Substitutions in a nanobody against a DUF3768 protein

The target was a DUF3768 domain-containing protein from Pseudomonadota: MTAARIAELNDAARTSFIGCRVVITKGIAAMDDLDGLYAKVRAFNDFTDRNDPYGEHDLGSVEHEGQTVFWKFDYYDADLLMHSPDASDLAVTCRVLTIMLAEEY

The starting nanobody, numbered sequentially and not by an antibody scheme, was: QVQLQESGGGLVQAGGSLRLSCAASGSISRTAMVTWYRQAPGKQREWVATMLRGGITSYASSVEGRFTLSRDNAKNTVYLQMNSLKPEDTAVYYCNLRDMLDGYWGQGTQVTVSS

Co-folded model of the target and the binder:
Amino acid sequence: MTAARIAELNDAARTSFIGCRVVITKGIAAMDDLDGLYAKVRAFNDFTDRNDPYGEHDLGSVEHEGQTVFWKFDYYDADLLMHSPDASDLAVTCRVLTIMLAEEY
Amino acid sequence: QVQLQESGGGLVQAGGSLRLSCAASGSISRTAMVTWYRQAPGKQREWVATMLRGGITSYASSVEGRFTLSRDNAKNTVYLQMNSLKPEDTAVYYCNLRDMLDGYWGQGTQVTVSS
Repeated sequence: MTAARIAELNDAARTSFIGCRVVITKGIAAMDDLDGLYAKVRAFNDFTDRNDPYGEHDLGSVEHEGQTVFWKFDYYDADLLMHSPDASDLAVTCRVLTIMLAEEY
Repeated sequence: QVQLQESGGGLVQAGGSLRLSCAASGSISRTAMVTWYRQAPGKQREWVATMLRGGITSYASSVEGRFTLSRDNAKNTVYLQMNSLKPEDTAVYYCNLRDMLDGYWGQGTQVTVSS
């Protein structure tokens, strides 16, 4: 039940970029077709038992401009100081969607 | 604090294999990114590979097909299997673990590939 709720919230935020903070890394910002990348992230639906074993729809990857791009949610508390106490509760969670090149970590 | 310890480096002939380990002192978060970098003398640090979860990995073009990441969560350890090694793979290899606001580095392990 909770995983399905988290997936619902993550899908809504990923598809709209509303209800989360979207953060891109320097390598992403330098891409030629950033709007096309955003469209791929918003349209992502290739969740499998292997890459999404918890059913939360919290991360994935797309190929763009010959590079592997990761996208990933992190759930902070409202003050962005520590982990959210409950990722399924919007009142206590700040969702951060980070879009990054695999080599940027 | 999480501490990382790399191991498994050494001297190997070209064409050989090594398996590097990155052991964490505590549990590795299910959302943590684990990244391997390498640095040869006089060169900038070079990205090698990144793992989020078993099915989500990416490799630098110079190592793709030869290097494979894996993870053993019971041991809090990530492995880098390096096959078909070349002299240009010679470097100190570092693992990096990043989880939300925190990032940790190991001290590195030397890999030397002789021709």

All structures and effects on binding described here were computed, not measured.

1. R30W, in the binder's CDR1, was strongly disfavored by the calculation. The arginine had rested against target Y54 and formed a salt bridge with target E56, whereas the tryptophan variant could not be placed reliably. Losing the charge while adding a bulky ring may have been responsible.

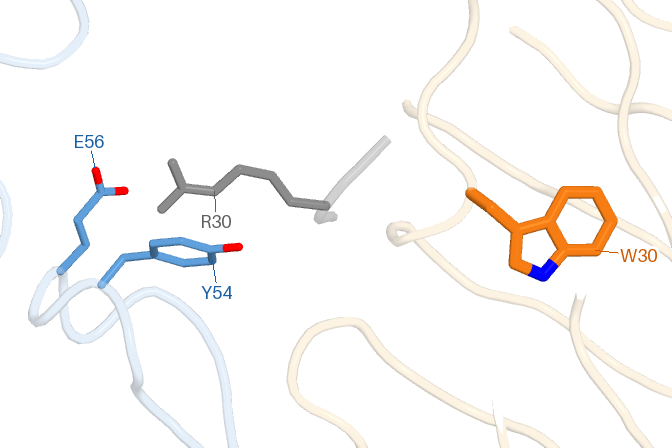
R30W is overlaid on the earlier pose, with the old side chain gray, the new one orange, and target Y54 and E56 blue. Each close-up shows one of several predicted models, with close polar atoms joined by dashes; the discussion ignores those that don't recur across predictions.

2. G55W, in CDR2, gave a far poorer predicted binder than the starting design. The glycine had only grazed target R50, and no dependable pose emerged with tryptophan. The loop may have lacked room for the ring or needed glycine's flexibility.

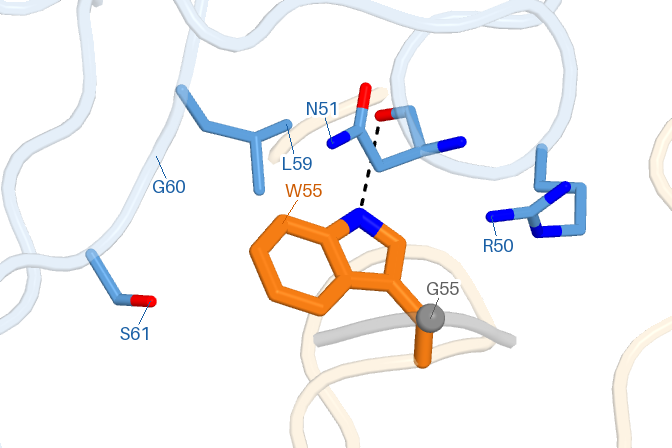
G55W is shown with target R50, N51, L59, G60 and S61.

3. S58G, also in CDR2, was predicted to improve binding and became the current lead. Serine had hydrogen-bonded to target T68 and lain against T68 and F70, while glycine merely brushed target F70 and A102. These sparser contacts did not explain the gain, though removing the side chain may have let its neighbors settle better.

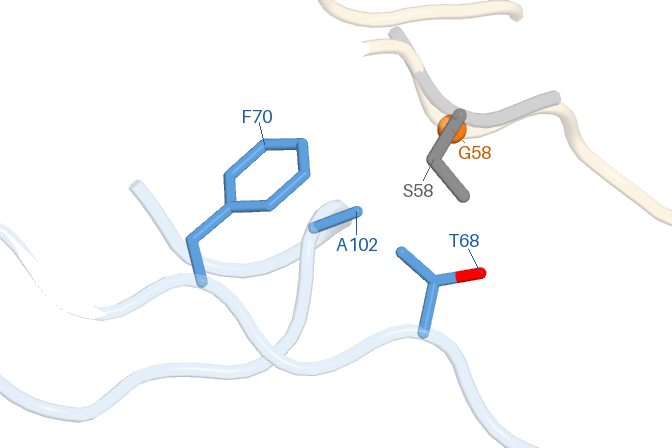
S58G appears beside target T68, F70 and A102.

4. M33F+I56Q, spanning CDR1 and CDR2, was expected to reduce affinity sharply relative to the current lead. Binder F33 retained target M100 and Y105 and added K72. The more polar Q56 hydrogen-bonded to the backbone of target N51 but gave up target L59. Binder R53 also lost its salt bridge to target D52 and its contacts with P53 and Y54. Neither substitution could be blamed alone.

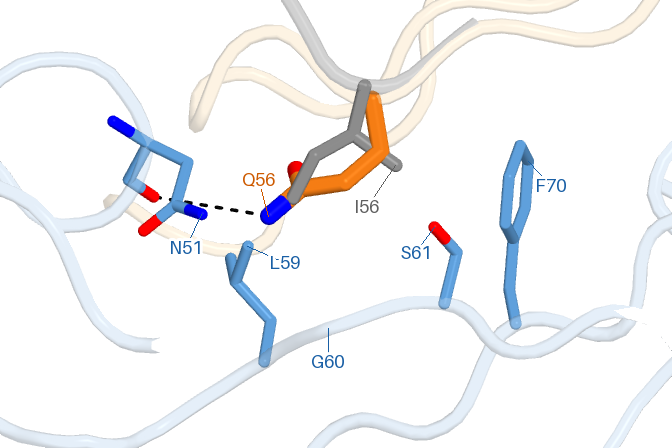
I56Q is drawn among target N51, L59, G60, S61 and F70.

5. T31Y, in CDR1, was predicted to impair binding severely. Threonine's backbone hydrogen bond with target K72 gave way to a hydrogen bond with target E56 and contact with Y75. Binder D99 also lost its salt bridge to target K72, so the new contacts apparently did not repay the losses around that lysine.

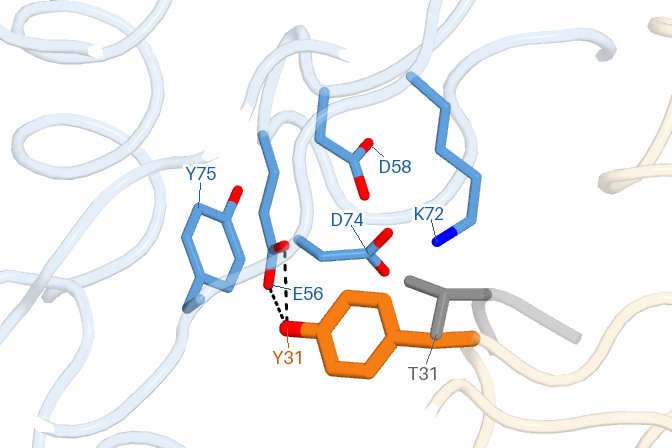
T31Y is shown with target E56, K72 and Y75.

6. The calculation strongly disfavored G58H. Glycine had sat lightly against target F70 and A102, and with histidine the complex could not be modelled with confidence. This suggested that CDR2 had little room here for a ring.

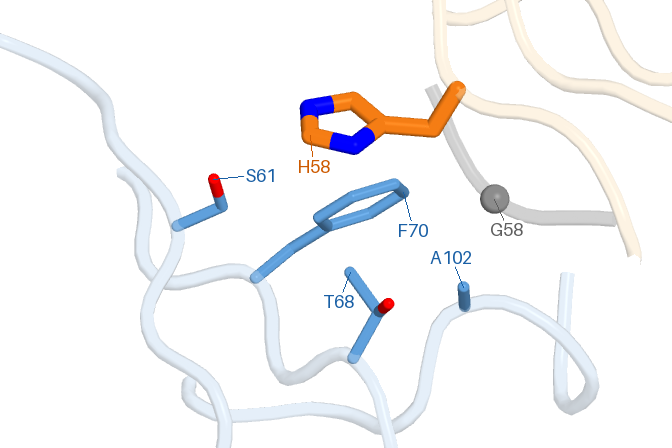
G58H appears near target S61, T68, F70 and A102.

7. R30Q yielded a poorer predicted binder. Glutamine still leaned on target Y54 but, being neutral, could not keep the salt bridge to target E56. The bridges from binder R53 to target D52 and from binder D99 to target K72 also disappeared. Together with R30W, this pointed to a role for positive charge at this CDR1 position.

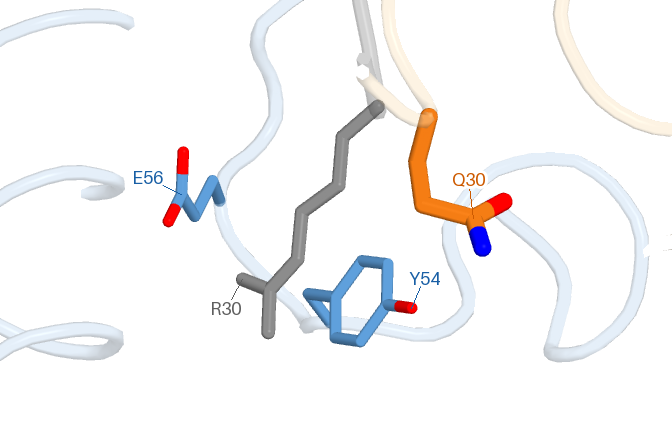
R30Q is drawn with target Y54 and E56.

8. L101F, in the binder's CDR3, was expected to enhance affinity, and it joined S58G in the current lead. Leucine had reached only target Y76, whereas phenylalanine also met L81, M82 and H83. The broader ring seemed well suited to this largely aromatic and hydrophobic patch.

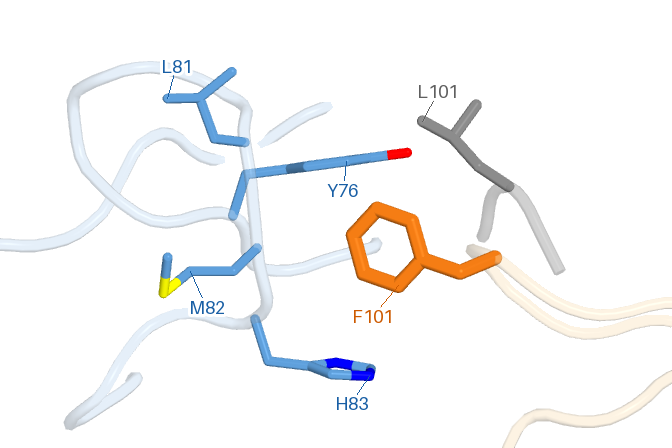
L101F is shown against target Y76, L81, M82 and H83.

9. G54S+G58R, both in CDR2, was heavily disfavored by the calculation. Binder G54 had skimmed target R50 and N51, and G58 had skimmed target T68, F70 and A102. The variant had no reliable pose. Crowding by the arginine would have fitted the G58H result, but the two substitutions were not separated.

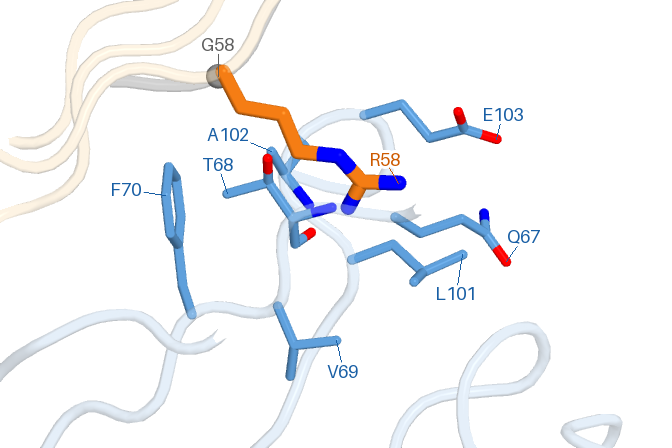
G58R is overlaid on the earlier pose near target T68, F70, A102 and E103.

10. With R53Y, in CDR2, affinity was expected to fall. Tyrosine preserved the contacts with target P53, Y54 and L59, but offered a hydrogen bond to target D58 in place of arginine's salt bridges to D52 and D58. This acidic loop appeared to prefer a positively charged partner.

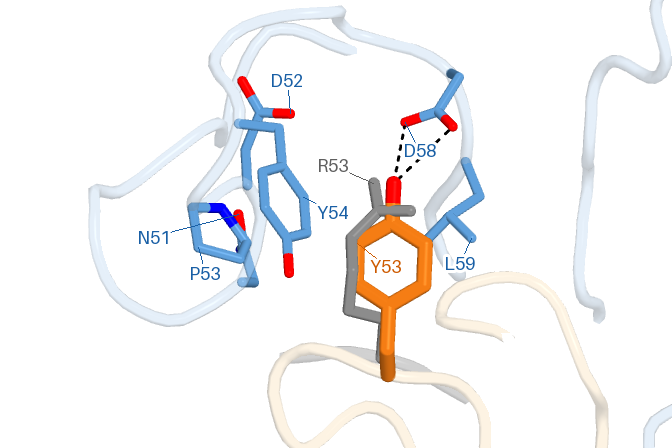
R53Y appears among target D52, P53, Y54, D58 and L59.

11. G54N made a much poorer predicted binder. Where glycine had hardly met target R50 and N51, asparagine hydrogen-bonded to the N51 backbone and rested on N51 and L59. However, binder R53 lost target Y54, and binder I56 lost target N51. Disturbing these CDR2 neighbors may have outweighed both the new contacts and the relief of a close approach between two acids, binder D99 and target D74.

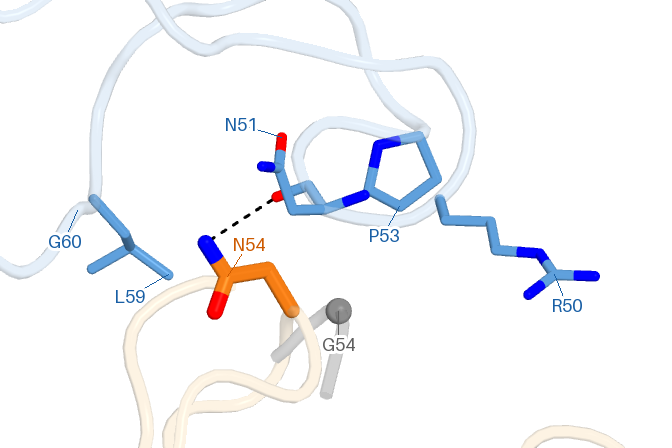
G54N is drawn with target R50, N51 and L59.

12. L52F, in CDR2, was predicted to impair binding greatly. Phenylalanine kept target L59 and F70 and extended to target K72 and M100, but binder M33 lost its own contact with that methionine. Binder D99 again drew away from target D74. The ring may have intruded on space that a neighbor already filled well.

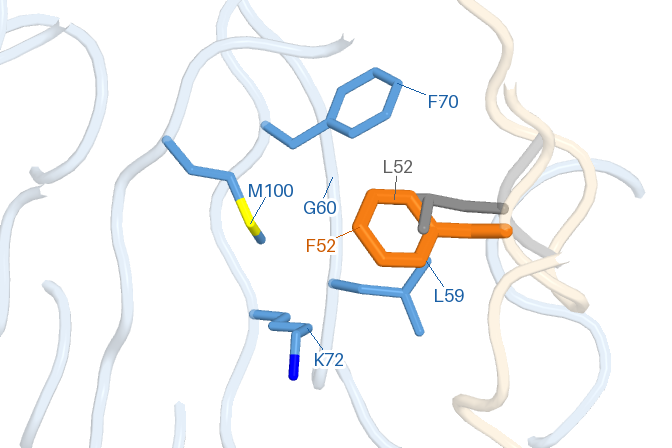
L52F is shown with target L59, F70, K72 and M100.

13. A large drop in affinity was expected for R53W+G58V, which produced no trustworthy pose. Tryptophan removed the charge that had paired with target D52 and D58, while valine added bulk near target T68, F70 and A102. Either change, or both, could have been responsible.

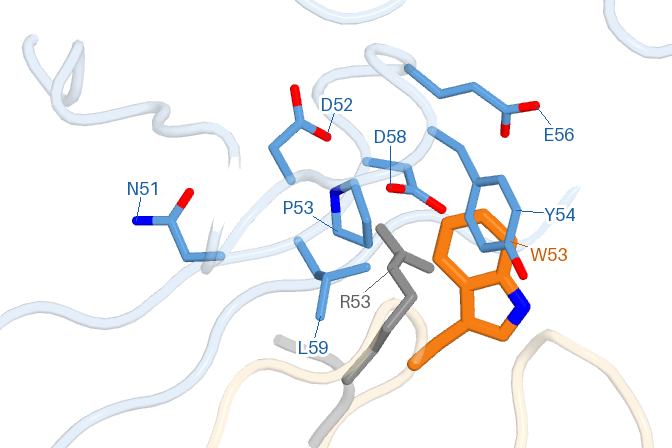
R53W appears beside target D52, P53, Y54, D58 and L59.

14. G58I was strongly disfavored by the calculation. Glycine had made only glancing contact with target T68, F70 and A102, and the isoleucine variant could not be positioned with confidence. Since a hydrophobic side chain fared poorly just as histidine had, size seemed the likelier obstacle than polarity.

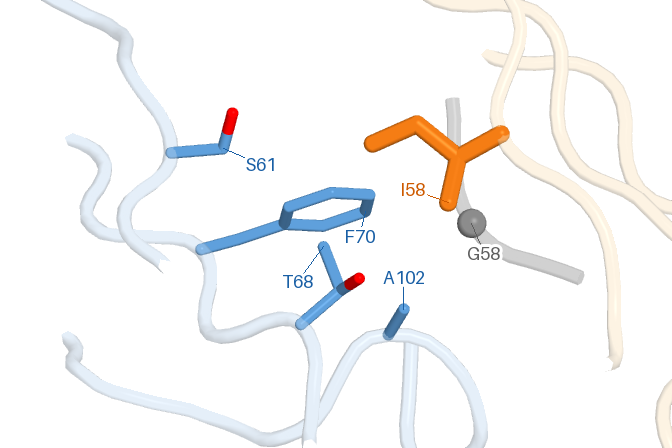
G58I is drawn near target S61, T68, F70 and A102.

15. T31I proved a far poorer predicted binder. The backbone hydrogen bond with target K72 vanished, and isoleucine found no lasting contact. Binder A32 gained target K72 and binder M100 gained target Y75, but binder F101 lost target L81. As with tyrosine, a larger residue here seemed to unsettle both CDR1 and CDR3.

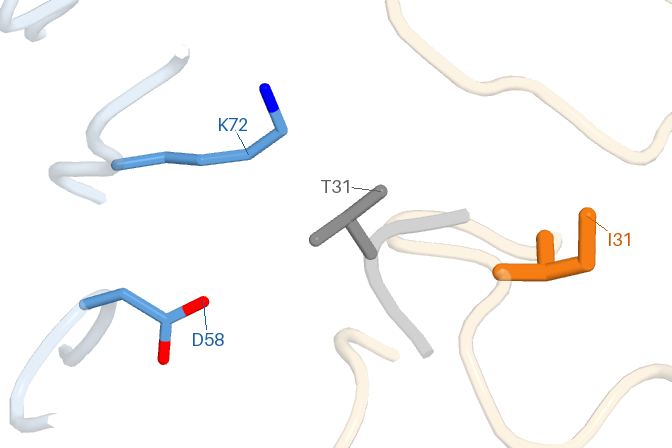
T31I is shown with target D58 and K72.

16. G54R+I56F, in CDR2, was favored by the calculation and became the current lead. Binder F56 kept target N51, L59 and G60, gave up F70 and added F44 and S61, while binder L52 gained target K72. Binder R54 lay against target R50, which glycine had only brushed, despite their shared positive charge. Wider aromatic packing may have offset that repulsion, but neither substitution was tested alone.

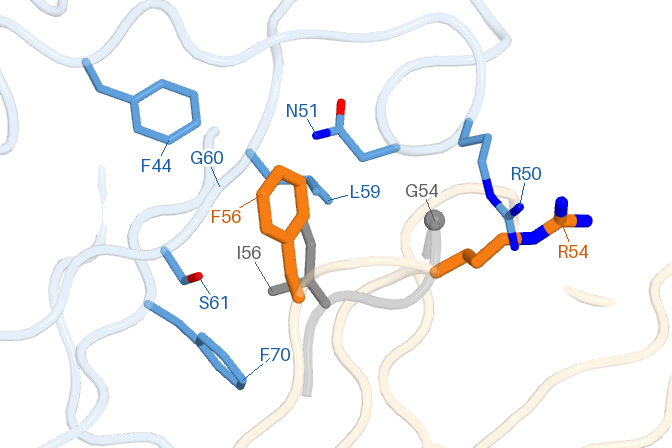
G54R and I56F appear with target F44, R50, N51, L59, G60 and S61.

The best design overall carried G54R+I56F+S58G+L101F and was a far better predicted binder than the start, with a confidently modelled interface: QVQLQESGGGLVQAGGSLRLSCAASGSISRTAMVTWYRQAPGKQREWVATMLRRGFTGYASSVEGRFTLSRDNAKNTVYLQMNSLKPEDTAVYYCNLRDMFDGYWGQGTQVTVSS

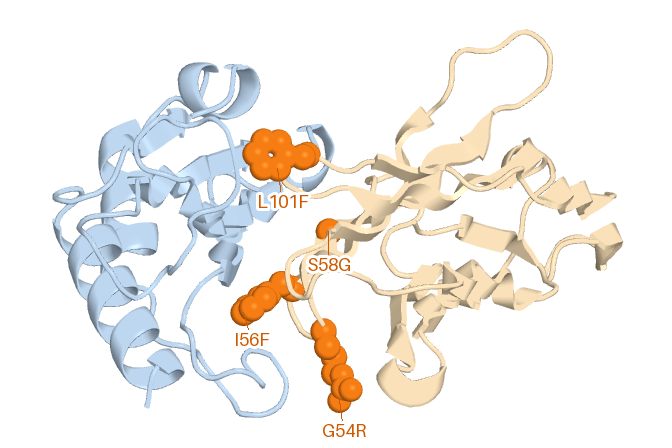
The whole final complex is shown with the target pale blue, the binder pale orange and the side chains that differ from the start as orange spheres.

The predictions favored arginine at binder positions 30 and 53, facing the target's acidic E56, D52 and D58. They also favored phenylalanine at binder position 101, on the patch around target Y76, and phenylalanine at 56 when paired with arginine at 54. Binder Y37, W47, T50 and R98 engaged the target's C-terminal end, binder D99 paired with target K72, and binder M100 lay on target D74, Y76 and H83, although none of these was varied.

Elsewhere the calculation preferred restraint, with glycine at binder positions 55 and 58, threonine at 31 and leucine at 52. It disfavored enlarging those residues, placing asparagine at 54, or removing the charge at 30 or 53. Extra contacts alone did not ensure a predicted gain, and the favored binder extended its aromatic packing while keeping its salt bridges to the target's acidic loop.